# Mutating a nanobody against Immunity protein 8

The target was Immunity protein 8 of a polymorphic toxin system from Actinomycetes.

Target sequence, possibly a single domain: MRAALRETYSLDDDVEIDAYTPADPTNDGVRVRLMIGPADGPGEESFDVLVCTPAWLSDSVAEHGPQLGRHLLVVETLDLAGAVAFLREHVESLEAPDWHGLAAQLARVGHWEFEDYTP

Starting nanobody, numbered sequentially along the chain: EVQLLESGGGEVQPGGSLRLSCAASGFILRHYFMSWYRQAPGKQREWVSVILAGGSTFYAESVKGRFTISRDNAKNTLYLQMSSLRAEDTAVYYCAKEAPGGEIGLVENVDYWGQGTLVTVKP

Predicted complex (target, then binder):
Amino acid sequence: MRAALRETYSLDDDVEIDAYTPADPTNDGVRVRLMIGPADGPGEESFDVLVCTPAWLSDSVAEHGPQLGRHLLVVETLDLAGAVAFLREHVESLEAPDWHGLAAQLARVGHWEFEDYTP
Amino acid sequence: EVQLLESGGGEVQPGGSLRLSCAASGFILRHYFMSWYRQAPGKQREWVSVILAGGSTFYAESVKGRFTISRDNAKNTLYLQMSSLRAEDTAVYYCAKEAPGGEIGLVENVDYWGQGTLVTVKP
């Protein structure tokens, strides 16, 4: 079973990925939601990734202290369309016997929507 | 500007039904986790139901099988279909946009609240 990246959008605002323009491309961080489902079946689940530059991380650590660095895509400059193209290629190259196995691999890439569910 | 406008509340007999609506503006509703919460007189606000970005739904045990959360993405509107209503369902019902990355069901993790709509189930 392979994954399909169905949709991606910014969680900071609803700006289109292709229209996103950072004020400083070398110092920026954007949280994106990846909607991913089975390539040959219906459904989708969310996986959240922080796309950021080294300068942005340096500033974040200086302000907030140590961070575990989970679910990051670190890029030299914030080309959001380019970052999403990289994520699509990586995500769609993954294989597993079923959705559960595939979602477990995807959860290493992005923060999976079911990780924090506690009714 | 994010706004959530609830409607459809009212007075109903036990066993009755109501459909609540929440018109969202300032964001694309289907991109986020959306919840209903309620607050009975003298009680804390409690989670009722959530719909996730992918369309999966979850319910508090007290309403499971009686309430159905849904959305109309073209109208940017969230719904709560309530059936088999009981006196203990009497509350102000709130539409909520959940903060990304926060635990669902915690009031402090809600990004934006609606103003609420009153549901009264007669004794």

All structures and binding outcomes here were computed, and none was measured experimentally.

## Trial 1: A53N

The binder's A53, in CDR2, rested against target M35. The A53N variant was predicted to bind more weakly than the baseline, the starting design. It could not be placed reliably, but asparagine may have been too large or polar beside the methionine.

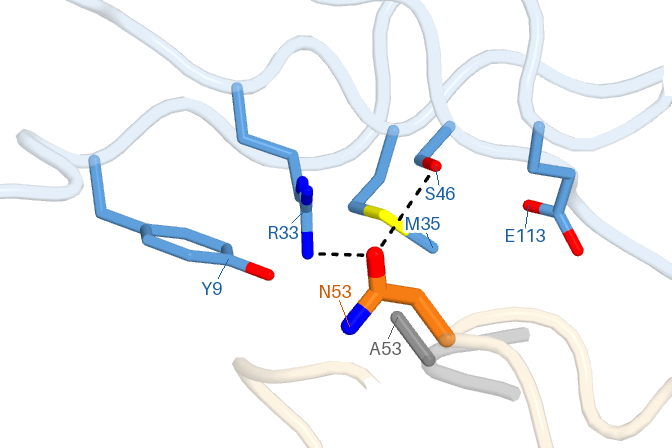
A53N, with the old side chain gray, the new one orange and target residues, including M35, blue. Dashes in these pictures mark polar contacts in a single prediction; some don't hold up in repeat predictions, and the text doesn't count them.

## Trial 2: R30Q and G101R

In CDR1, R30 formed a salt bridge with target E7, while G101 in CDR3 had no stable partner. Together, R30Q and G101R loosened the predicted hold. No dependable pose emerged; losing the salt bridge was a plausible cost, though either mutation could have been responsible.

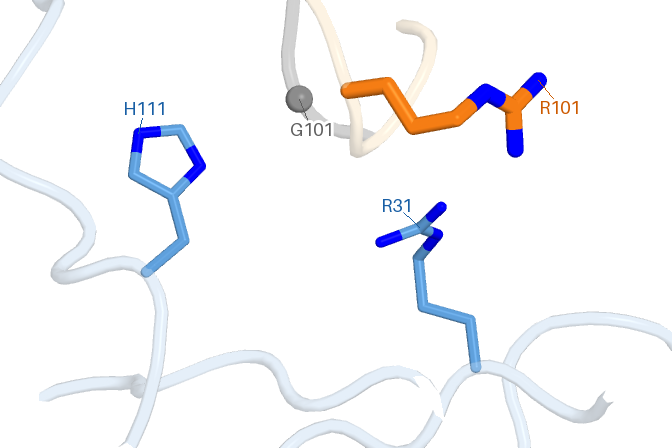
G101R with target R31 and H111.

## Trial 3: H31K

The binder's H31, in CDR1, hydrogen-bonded to target E7 and D14, lay against Y9, and made backbone hydrogen bonds to Y9 and R33. The computed effect of H31K was a reduction in binding. The geometry was uncertain, but positive charge alone apparently could not replace the imidazole's interactions.

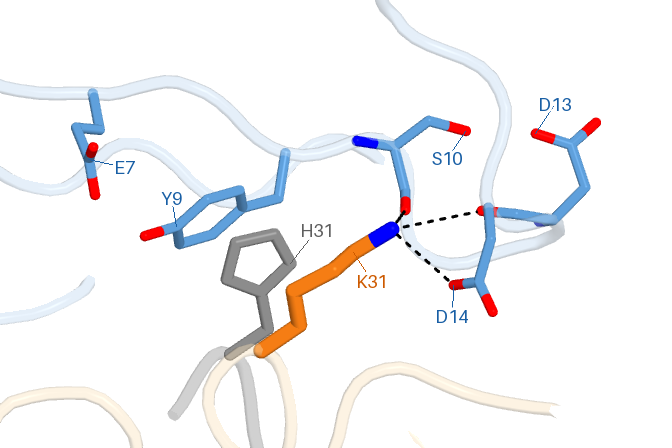
H31K with target E7, Y9 and D14.

## Trial 4: H31D and G102K

H31D altered the same network, while G102K changed a CDR3 glycine with no lasting contact. This variant was expected to bind far more weakly than the baseline. Aspartate might have been repelled by target E7 and D14, although the pose was unresolved and the mutations were not separated.

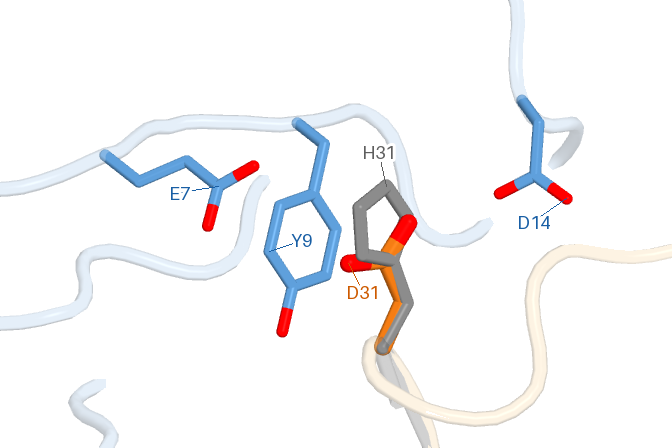
H31D laid onto the earlier design's pose, with target E7, Y9 and D14.

## Trial 5: I28G and S56G

In CDR1, I28 touched target D14 and made a backbone hydrogen bond to it; S56 in CDR2 met target F114. Mutating both to glycine left the modelled hold looser. Without a trustworthy structure, lost packing and extra loop flexibility remained only possible explanations.

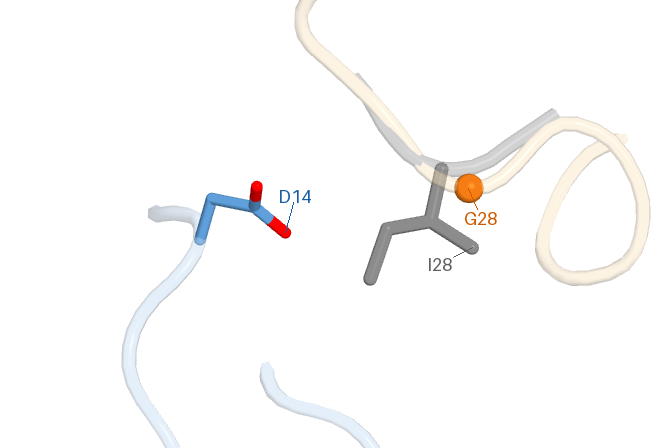
I28G with target D14.

## Trial 6: I28T and F58W

I28T revisited the neighbor of target D14, and F58W enlarged a CDR2 ring lying against target F114 and Y117. Their predicted effect was about neutral, and neither was kept. T28 retained the backbone bond and added a hydrogen bond to D14, while W58 met the same aromatic partners, suggesting a roughly even exchange.

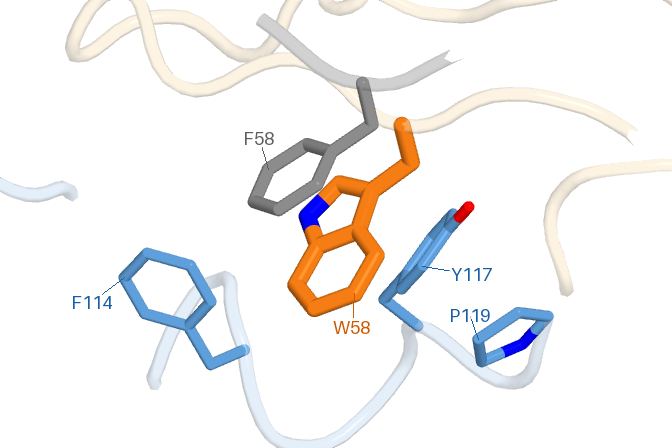
F58W with target F114, Y117 and P119.

## Trial 7: G54I

G54 in CDR2 only grazed target M35, E44 and E113. The G54I variant was predicted to bind far more weakly than the baseline. No convincing complex emerged; perhaps the loop lacked room for a branched side chain or needed glycine's backbone freedom.

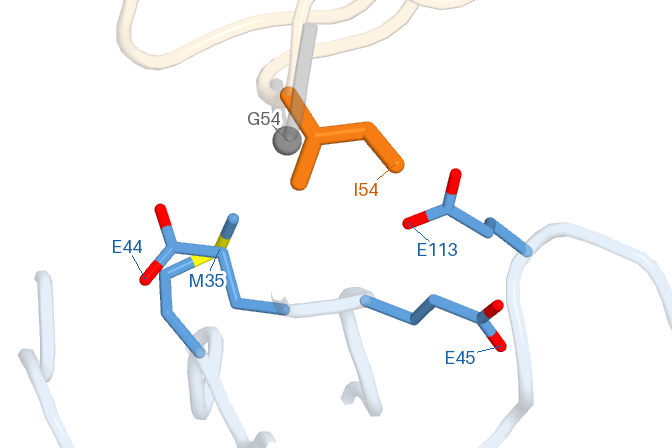
G54I with target M35, E44 and E113.

## Trial 8: A53W and Y59M

A53W replaced the alanine against target M35, and Y59M changed a CDR2 residue with no persistent contact. The pair left the computed hold far looser. Crowding by tryptophan seemed likely, but there was no reliable pose, and Y59M could have contributed.

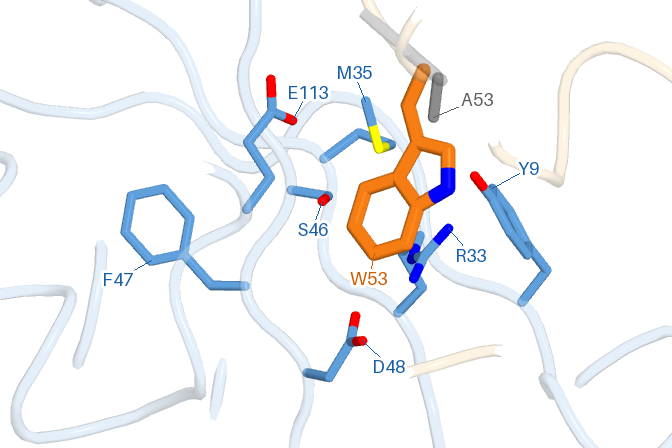
A53W laid onto the earlier design's pose, with target Y9, R33, M35 and S46.

## Trial 9: A53F

A53F changed only the methyl group facing target M35. Its effect was a large reduction in predicted binding. The arrangement was again uncertain, but the three replacements together suggested a tight space suited to alanine.

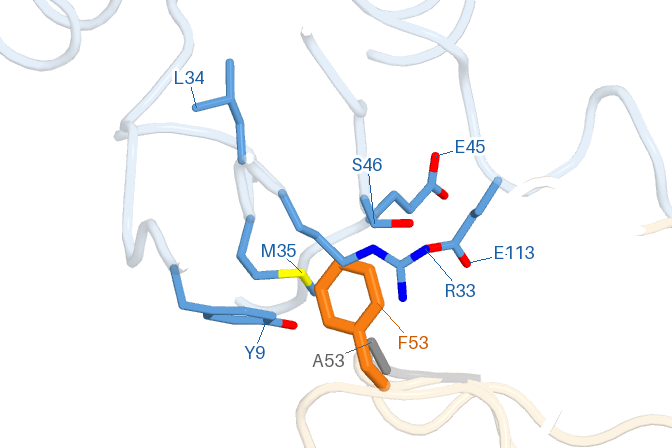
A53F laid onto the earlier design's pose, with target Y9, R33, M35 and E113.

## Trial 10: F33L

The binder's F33, in CDR1, lay against target R33 and E113. The F33L variant was expected to bind more weakly than the baseline, still the starting design. Its contacts could not be assigned, though a flat ring would plausibly suit the arginine's guanidinium better than leucine would.

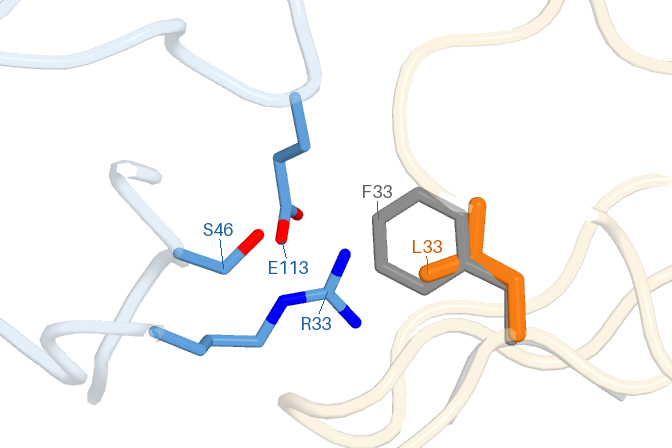
F33L with target R33, S46 and E113.

## Trial 11: Y32F

Y32 in CDR1 touched target L11 and hydrogen-bonded to D14. Y32F tightened the predicted hold and entered the baseline. Phenylalanine kept the L11 contact without the hydrogen bond, so the hydroxyl may not have repaid the cost of shedding its water.

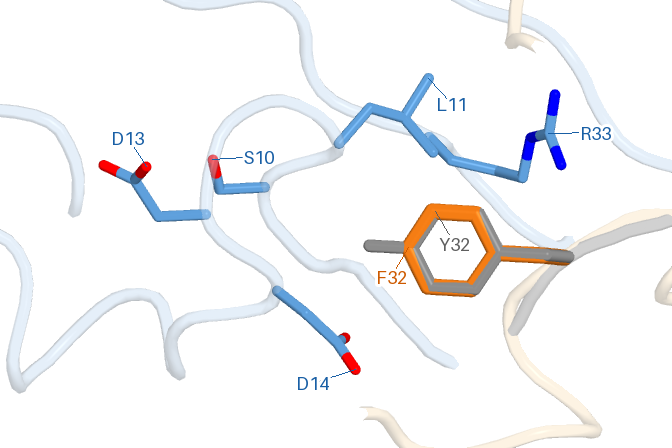
Y32F with target L11 and D14.

## Trial 12: G101M

The binder's G101 had no regular target partner. The computed effect of G101M was an improvement, and it was carried forward. Methionine reached target R31, D48 and H111, and the binder's P100 gained contact with target R31. The flexible, uncharged side chain probably covered surface that glycine had left unused.

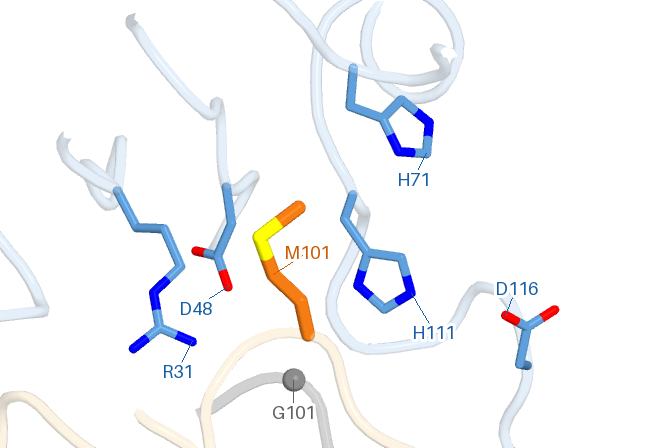
G101M with target R31, D48 and H111.

## Trial 13: H31Y

H31Y replaced the histidine linking target E7, Y9 and D14. The variant was predicted to bind far more weakly than the baseline. It had no well-defined pose, but a long, rigid phenol may have been unable to serve both carboxylates.

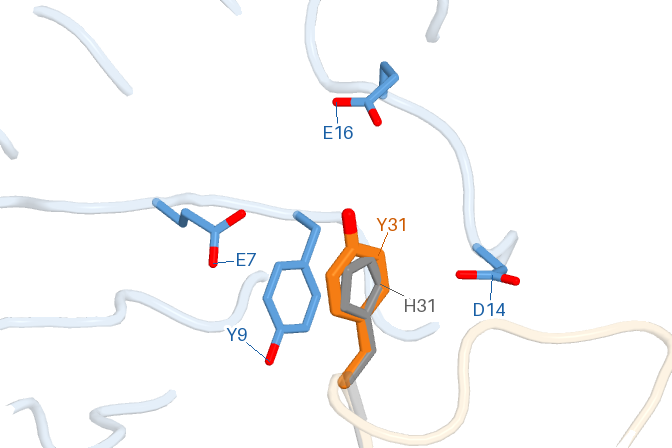
H31Y with target E7, Y9, D14 and E16.

## Trial 14: F33L

F33L again removed the ring against target R33 and E113, now in a baseline carrying Y32F and G101M. It left the modelled hold far looser. Leucine only brushed those partners, and a new backbone hydrogen bond from binder A53 to target E113 evidently did not compensate, strengthening the case for aromatic packing.

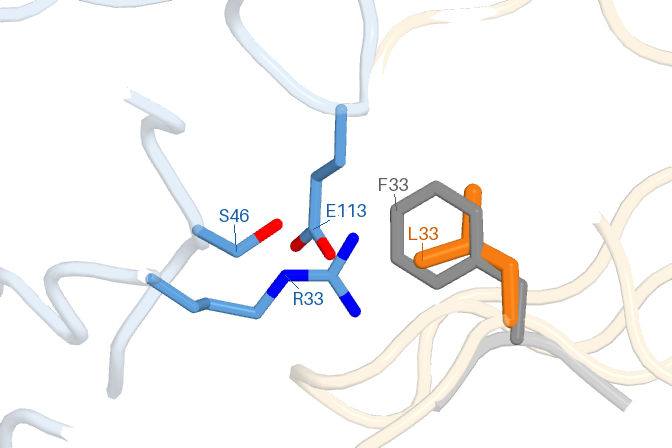
F33L with target R33, S46 and E113.

## Trial 15: E103K

E103 in CDR3 made no sustained target contact. The effect of E103K was an improvement in predicted binding, and it joined the baseline. Lysine made only glancing contact with target D116, so the gain may have come from reversing a negative charge near an acidic loop.

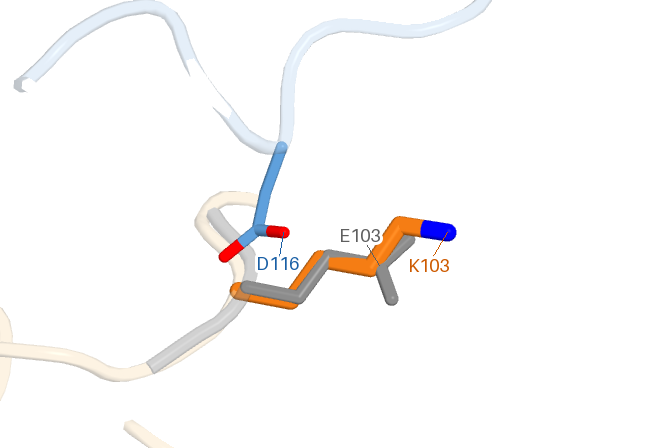
E103K with target D116.

## Trial 16: F32E

In this baseline, the binder's F32 rested against target L11 and D14. The F32E variant was expected to bind far more weakly. Glutamate merely skimmed target R33; binder I28 lost its backbone bond to target D14, and binder H31 its bonds to E7 and D14. A carboxylate in this hydrophobic and acidic setting probably unsettled CDR1.

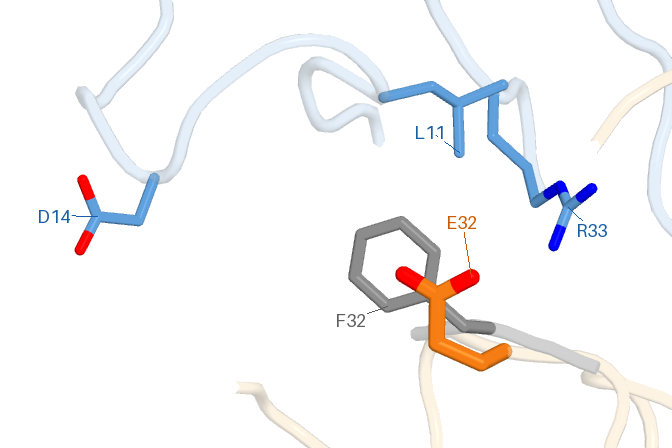
F32E with target L11, D14 and R33.

## Trial 17: H31R and F58G

H31R replaced the histidine bonded to target E7 and D14, while F58G removed the ring against target F114 and Y117. Together they tightened the predicted hold, and both were kept.

The binder's R31 formed salt bridges with target E7 and E16, preserving the Y9 packing and the backbone bonds to Y9 and R33. G58 scarcely reached target Y117, but framework W47 gained contact with target P119. Target D14 lost its backbone bond with binder I28 and its packing with F32. Arginine's broad guanidinium may have spanned the glutamates in a way lysine could not, although neither mutation was tested alone.

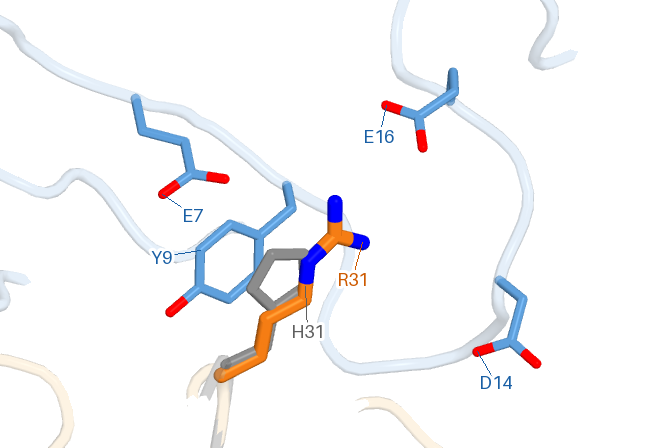
H31R with target E7, Y9, D14 and E16.

## Trial 18: S56Q

The binder's S56 sat against target F114. The computed effect of S56Q was roughly neutral, so serine stayed. Glutamine kept that contact and added a hydrogen bond to the backbone of target E44, perhaps offset by the cost of ordering a longer side chain.

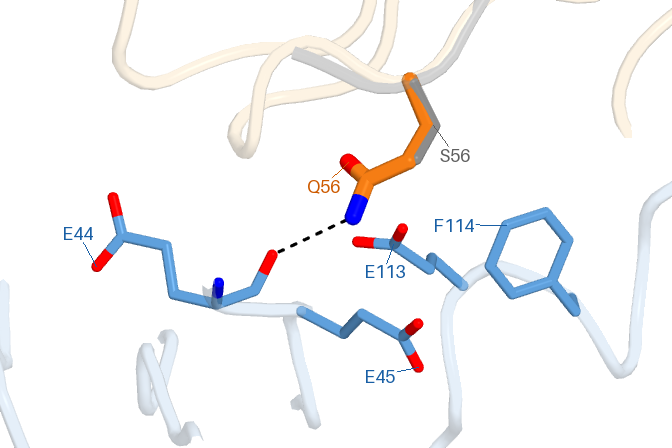
S56Q with target E44 and F114.

## The final design and what the predictions favored

The best design came from trial 17 and carried H31R, Y32F, F58G, G101M and E103K. It was predicted to bind far better than the start, with a confidently modelled interface.

Final sequence: EVQLLESGGGEVQPGGSLRLSCAASGFILRRFFMSWYRQAPGKQREWVSVILAGGSTGYAESVKGRFTISRDNAKNTLYLQMSSLRAEDTAVYYCAKEAPMGKIGLVENVDYWGQGTLVTVKP

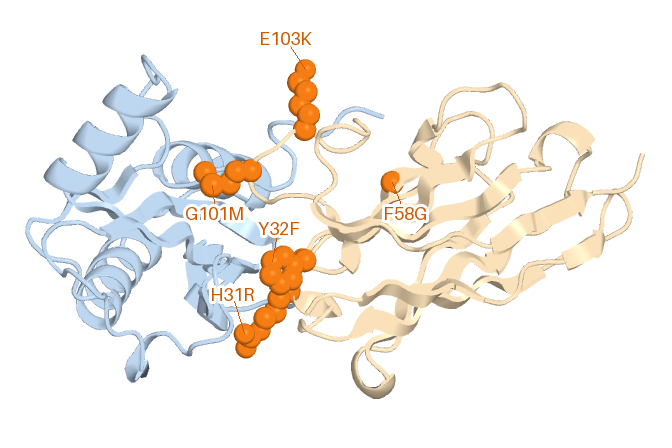
The final complex, with the target pale blue, the binder pale orange and side chains that differ from the start as orange spheres.

In CDR1, the predictions favored arginines at positions 30 and 31, both facing target E7 and the latter also E16, though the evidence for each came from paired mutations. They also favored phenylalanine at 32 against target L11, and at 33 against target R33 and E113.

CDR2 did best with small residues at 53 and 54, near target M35. The binder's V50, L52 and S56, with framework W47, covered the target loop from E113 to P119, where larger residues at binder positions 56 and 58 brought no clear gain. In CDR3, the preference was for methionine at 101, packing alongside P100 on target R31, and lysine at 103, which finally lay against target D116.

The binder changes to avoid, by these predictions, were bulk at 53 or 54, leucine at 33, lysine or tyrosine at 31, and acidic side chains at 32 and probably 31.